Minibinder against a winged helix DNA-binding protein from Robbsia andropogonis

The surface the binder covers is mostly helical, with adjoining loops and strands, and it mixes arginines, lysines, serines and histidines with nonpolar side chains. It belongs to a winged helix DNA-binding protein from Robbsia andropogonis, and the binder is a helical protein of 63 residues. All structures and binding effects here are computed from modelled interfaces, not measured.

Target sequence: MKSQQDPCTTNPSPRAASRYVNFLQTAQGRAPDANLPALDPVEERLLQVIILKNVAGERLGVRDVIHDETLGSSSMLHRRITAMRKKGWLQLDNTEDARRKRVALTEAAMQYLDWLGSCILDAAQ

Starting binder, the first working design: QTVEEKVERLFQLRLRRALTGGTTATDEEAEDELFEEIYNEVDDDEMDAMWDAMDAAIDAALA

Predicted complex (target, then binder):
Amino acid sequence: MKSQQDPCTTNPSPRAASRYVNFLQTAQGRAPDANLPALDPVEERLLQVIILKNVAGERLGVRDVIHDETLGSSSMLHRRITAMRKKGWLQLDNTEDARRKRVALTEAAMQYLDWLGSCILDAAQ
Amino acid sequence: QTVEEKVERLFQLRLRRALTGGTTATDEEAEDELFEEIYNEVDDDEMDAMWDAMDAAIDAALA
């Protein structure tokens, strides 16, 4: 039997991991009124890659995105981009080359990312 | 081989997989190679249109 527990007058600071758990709990909650269908895990990774390429100023041509060797085969990735476009996450914009399109996030996808950002801020409290 | 013949061959590979439920690595490699050959001959809009047409035809065949 554990017979000795001193009352603790100083609690340790919450672990940084608890903020990550708070984020997961908040992000499971109600998303904003943006009605985007869910992405599967490959599509989620692809969205993250597209976001990071965009911030880094990298090429976002459809052919550039599907040839990212870390994500999978080009035909599978092309099907995922098409699915994400039909779900409303991505759009294709014209470029100076009429044969080529550029991958971009839709306004609805940007609003969803803003909501995730608010979840991060809430969890950091 | 013309682009139209390559598209037909890709459609048949995809249809066979859909009818058999198969996902062998050999089938995926063949589809990916043929996809790349087609994409070298068409623009982005044409590739999207071809893909949509194939999906619709496969869905109809499975109905």

Mutant 1. The edit is valine in place of Glu31, a residue in the binder's second helix with no steady target contact. For this variant, the predicted strength of binding persists. Valine only grazes target Ser75, so little seems to be gained or lost, and Glu31 stays.

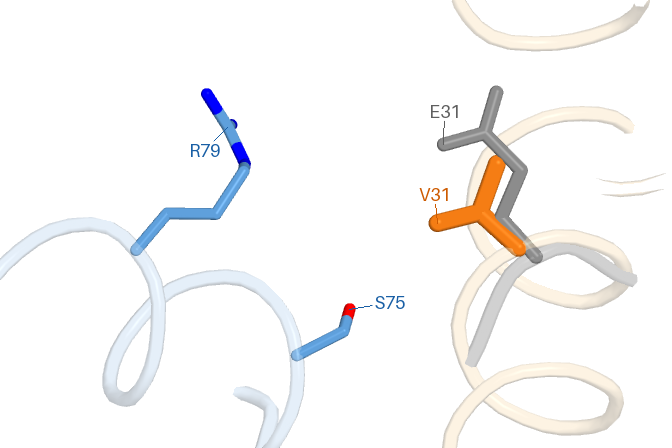
Valine in place of Glu31 near target Ser75 and Arg79, with the old side chain gray, the new one orange and target residues blue. Each close-up shows one of several predicted models, with close polar atoms joined by dashes; only those that persist from model to model count as bonds in the text.

Mutant 2. Glycine goes in place of Tyr39, also in the second helix, which packs against target Arg63, Ile66 and His78 and hydrogen bonds to Arg63 through its backbone. The mutation is predicted to compromise affinity severely. Glycine hardly reaches the target, and binder Asp32 and Val42 lose hydrogen bonds to target Ser74 and Arg63, respectively. Lost packing and a more flexible helix probably both count, and the edit is dropped.

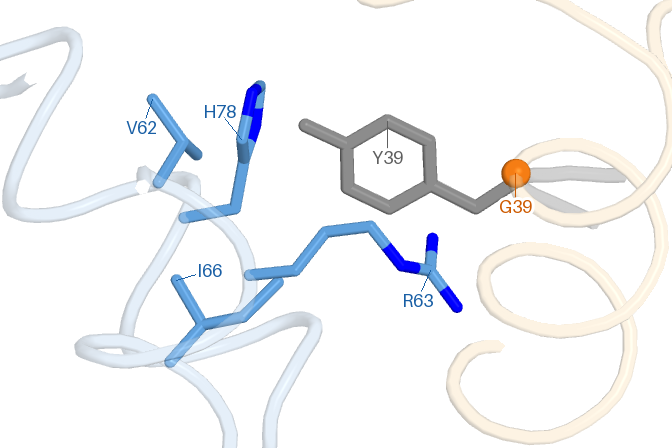
Glycine in place of Tyr39, with target Val62, Arg63, Ile66 and His78.

Mutant 3. This combines glutamine in place of Glu36, tryptophan in place of Tyr39 and glutamine in place of Asn40. Glu36 hydrogen bonds to target His67 and Ser74, Tyr39 packs as above, and Asn40 brushes target Arg63. The variant is expected to bind far worse. Tryptophan keeps the tyrosine's contacts and adds target Val62, but Gln36 loses its hydrogen bonds, Gln40 has no steady partner, and binder Asp32 loses a bond to target Ser74. No single edit can be blamed, and none is kept.

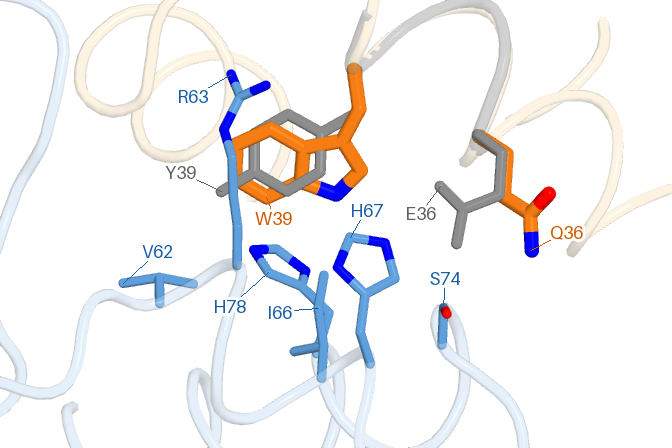
Tryptophan in place of Tyr39 and glutamine in place of Glu36, with target Val62, Arg63, Ile66, His67, Ser74 and His78.

Mutant 4. The edits are aspartate in place of Phe35, glutamate in place of Asp44 and glutamine in place of Asp48. Phe35, in the second helix, rests on target Ile66, Ser74, Ser75 and His78. In the third helix, Asp44 forms a salt bridge with target Arg63 and holds the stretch from Arg99 to Lys101, while Asp48 pairs with target Arg85. Taken as a whole, the variant is modelled to bind far less tightly than the working design. It has no reliable placement on the target, so the cause cannot be traced, and all the edits are discarded.

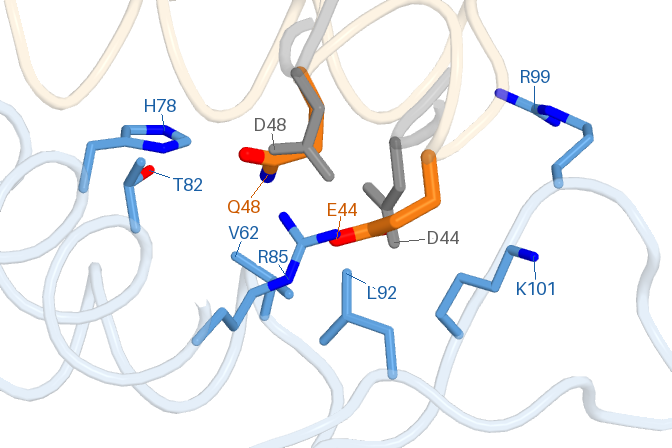
Glutamate in place of Asp44 and glutamine in place of Asp48, with target Val62, His78, Arg85 and Lys101 among the residues drawn.

Mutant 5. Aspartate goes in place of Glu31, which has no steady partner. In the models, this seems to diminish affinity. Asp31 and binder Arg14 gain hydrogen bonds to target Ser75, while binder Asp32 loses one. The shorter acid may be disturbing a better-placed neighbor, so Glu31 stays.

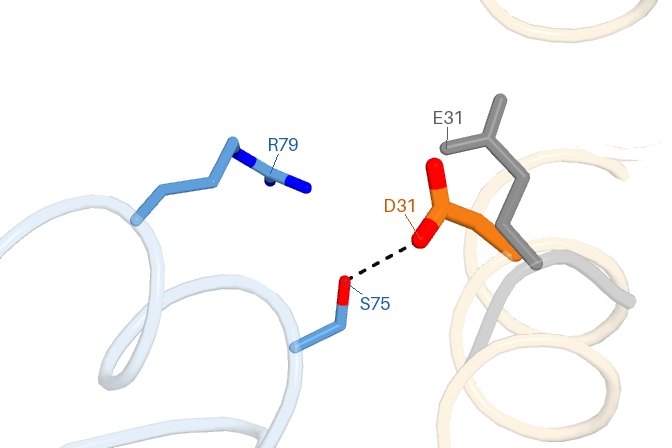
Aspartate in place of Glu31, with target Ser75 and Arg79.

Mutant 6. The edit is leucine in place of Asp32, which hydrogen bonds from the second helix to the side chains and backbone of target Ser74 and Ser75. Predicted binding strength shrinks sharply, and no dependable bound arrangement emerges. Leucine's side chain cannot hydrogen bond, which probably leaves the serines' polar groups unsatisfied. Asp32 stays.

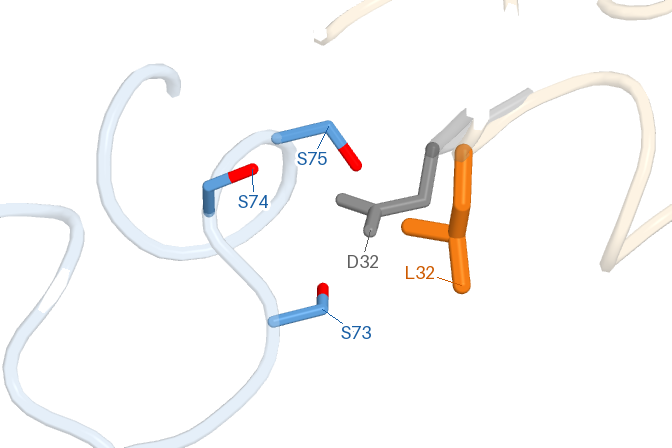
Leucine in place of Asp32, laid onto the earlier design's pose, with target Ser73, Ser74 and Ser75.

Mutant 7. Phenylalanine goes in place of Asp48, the salt bridge partner of target Arg85. The mutation boosts predicted affinity. The ring settles against target Val62, His78, Ile81 and Leu92. Binder Asp44 and Met47 gain packing on target Val62 and His78, respectively, and binder Glu31 pairs with target Arg79. Covering this largely nonpolar patch is apparently worth more than the salt bridge, and the mutant becomes the working design.

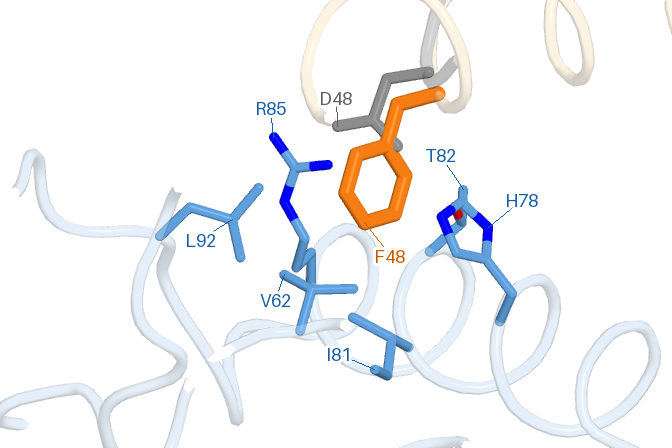
Phenylalanine in place of Asp48, with target Val62, His78, Ile81, Thr82, Arg85 and Leu92.

Mutant 8. The edit is leucine in place of Tyr39, whose ring lies on target Arg63, Ile66 and His78. The variant is predicted to bind about equally well. Leucine keeps the packing and backbone bond with Arg63 but leaves Ile66 and His78, and binder Asp32 loses hydrogen bonds to the target serines. An aromatic ring thus seems dispensable here, but with no gain, Tyr39 stays.

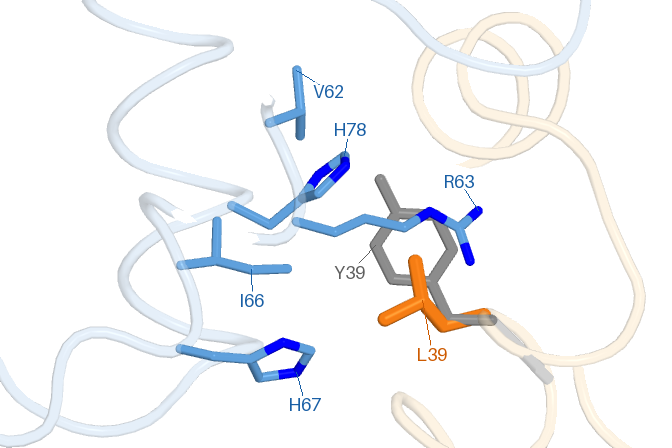
Leucine in place of Tyr39, with target Val62, Arg63, Ile66, His67 and His78.

Mutant 9. Phenylalanine goes in place of Asp44, which pairs with target Arg63, hydrogen bonds to the backbone of Arg99 and Lys101, and packs on Val62, Arg100 and Lys101. Taken alone, the edit is expected to leave binding far weaker than in the working design. The binder has no convincing position on the target. A bulky, uncharged ring presumably cannot stand in for a small acid among basic residues, and Asp44 stays.

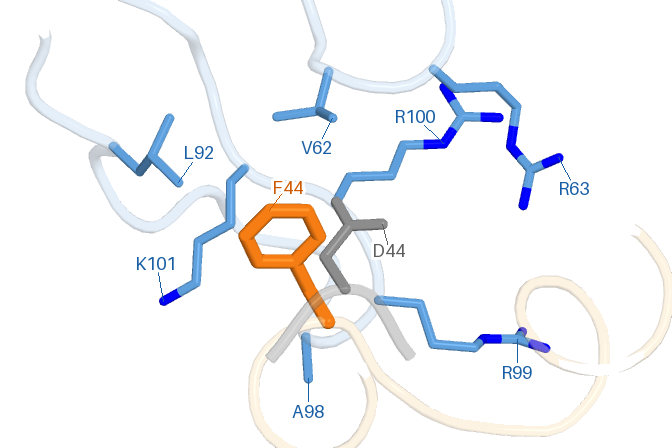
Phenylalanine in place of Asp44, with target Val62, Arg63, Leu92 and Ala98 through Lys101.

Mutant 10. Tyrosine goes in place of Asp44, with the same salt bridge and backbone bonds at stake. This seems to diminish modelled affinity greatly, and the placement is again uncertain. The hydroxyl can hydrogen bond, but it likely makes up for neither the missing charge nor the bulk. The edit is dropped.

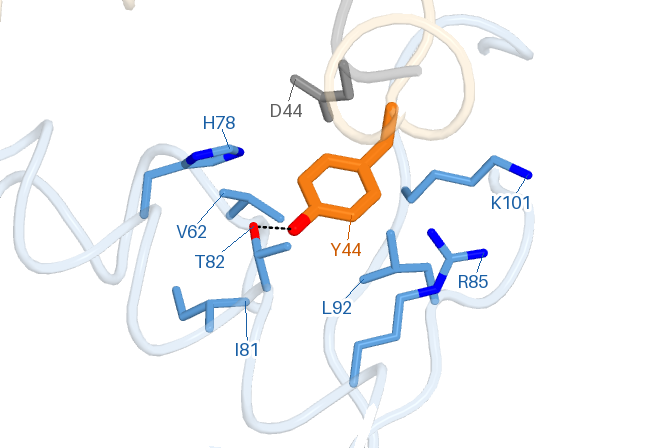
Tyrosine in place of Asp44, with target Val62, His78, Arg85 and Lys101 among the residues drawn.

Mutant 11. The edit is glutamine in place of Asp32, the partner of target Ser74 and Ser75. For this variant, computed binding strength holds steady. Glutamine still hydrogen bonds to both serines, though no longer to the backbone of Ser74. Set beside leucine, this suggests that hydrogen bonding matters more here than charge. The working design is unchanged.

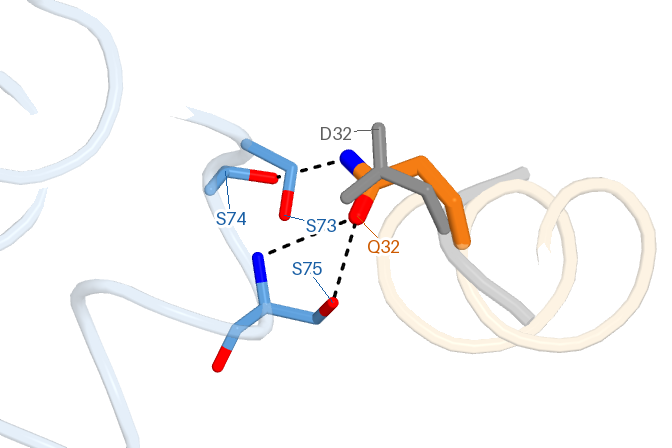
Glutamine in place of Asp32, with target Ser73, Ser74 and Ser75.

Mutant 12. This combines methionine in place of Arg17, glutamate in place of Asp32 and arginine in place of Trp51. Arg17, in the first helix, has no steady contact, and Asp32 bonds to the target serines. Trp51, in the third helix, packs on target His78 and Arg79 and hydrogen bonds to His78. Together the edits boost predicted affinity.

Met17 stays clear of the target, while Glu32 bonds to both serines and packs on target Ser73 and Ser74. Arg51 keeps the tryptophan's contacts and adds hydrogen bonds to target Ser75, despite the like charge of Arg79 nearby. Binder Glu31 also bonds to Ser75. The richer polar network may explain the gain, though no single edit can take credit. All three enter the working design.

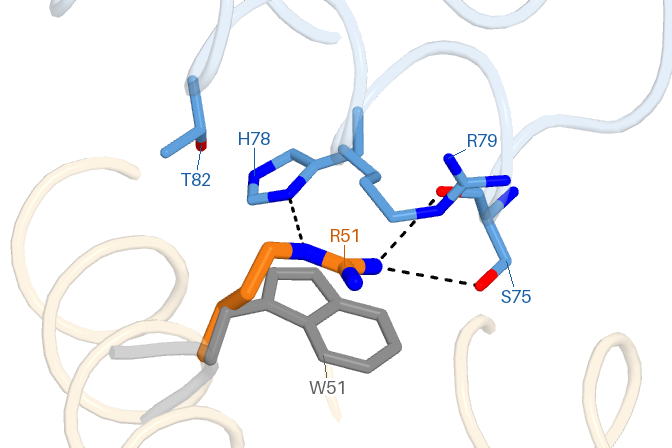
Arginine in place of Trp51, with target Ser75, His78, Arg79 and Thr82.

Mutant 13. Glycine goes in place of Phe35, which covers target Ile66, Ser74, Ser75 and His78. The variant is predicted to bind far worse. Glycine makes no steady contact, and binder Glu32 and Glu36 lose some of their hold on the serines. New contacts in the third helix apparently cannot offset the gap left by the ring, so Phe35 stays.

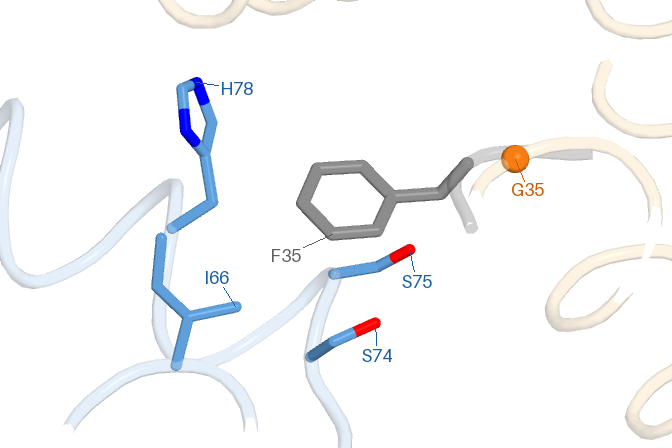
Glycine in place of Phe35, with target Ile66, Ser74, Ser75 and His78.

Mutant 14. The edit is tyrosine in place of Phe35, on that same patch. Taken alone, this variant may well bind less tightly than the working design, according to the models. Tyrosine gains a hydrogen bond to target His78 but no longer packs on Ile66 or Ser74. Accommodating the hydroxyl probably costs the ring its fit, and the edit is dropped.

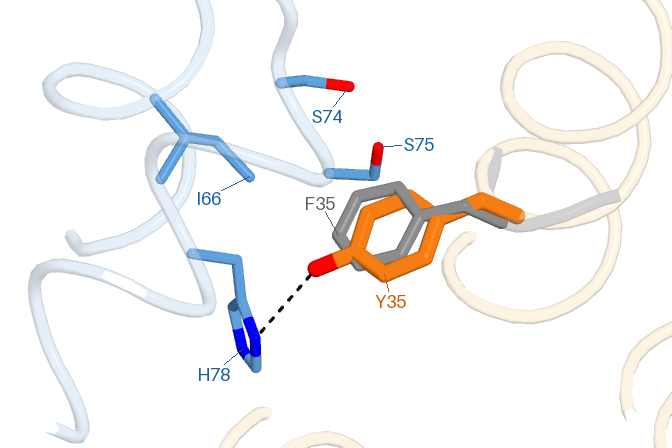
Tyrosine in place of Phe35, with target Ile66, Ser74, Ser75 and His78.

Mutant 15. Leucine goes in place of Tyr39 again, now alongside Met17, Glu32 and Arg51. The tyrosine still packs on target Arg63, Ile66 and His78. The edit seems to enhance computed affinity. Leucine keeps the backbone bond to Arg63 and packs on both Arg63 and Ile66, and binder residue 32 retains its serine bonds, unlike in mutant 8. That may explain the different result, although the contacts do not show why leucine beats tyrosine. Leu39 joins the working design.

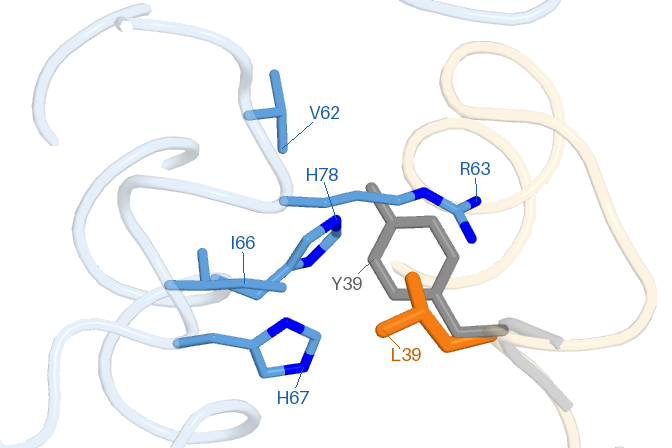
Leucine in place of Tyr39, with target Val62, Arg63, Ile66, His67 and His78.

Mutant 16. The edit is arginine in place of Glu36, which hydrogen bonds to target His67 and Ser74 and packs on His67. Predicted binding strength persists. Arginine keeps a bond to Ser74 and lets go of His67, suggesting that neither the negative charge nor the histidine contact is essential. Glu36 stays.

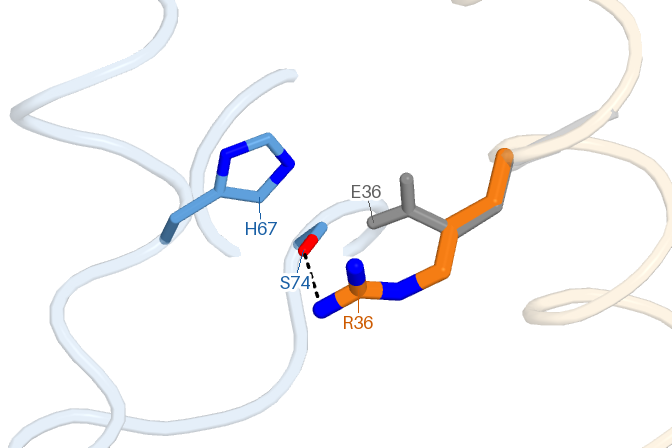
Arginine in place of Glu36, with target His67 and Ser74.

The best design is mutant 15, carrying Met17, Glu32, Leu39, Phe48 and Arg51. It is predicted to bind far better than the starting binder, and its interface is modelled with confidence.

Final binder: QTVEEKVERLFQLRLRMALTGGTTATDEEAEEELFEEILNEVDDDEMFAMRDAMDAAIDAALA

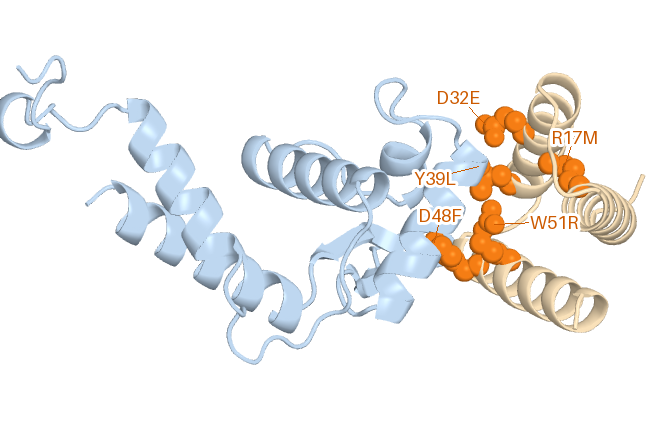
The final complex, with the target pale blue, the binder pale orange and side chains that differ from the start as orange spheres.

The predictions favor a binder that pairs nonpolar packing with polar anchors. Packing comes from phenylalanine at binder position 35, over target Ile66 and His78, phenylalanine at 48, on target Val62, His78, Ile81 and Leu92, and leucine at 39, against target Arg63 and Ile66. The anchors are aspartate at 44, between target Arg63 and Arg99 to Lys101, and a hydrogen-bonding side chain at 32 for target Ser74 and Ser75. Arginine at 51 is supported only in combination, and position 36 tolerates a reversed charge. The models disfavor glycine at 35 or 39, tyrosine at 35, aromatic rings at 44, leucine at 32 and aspartate at 31.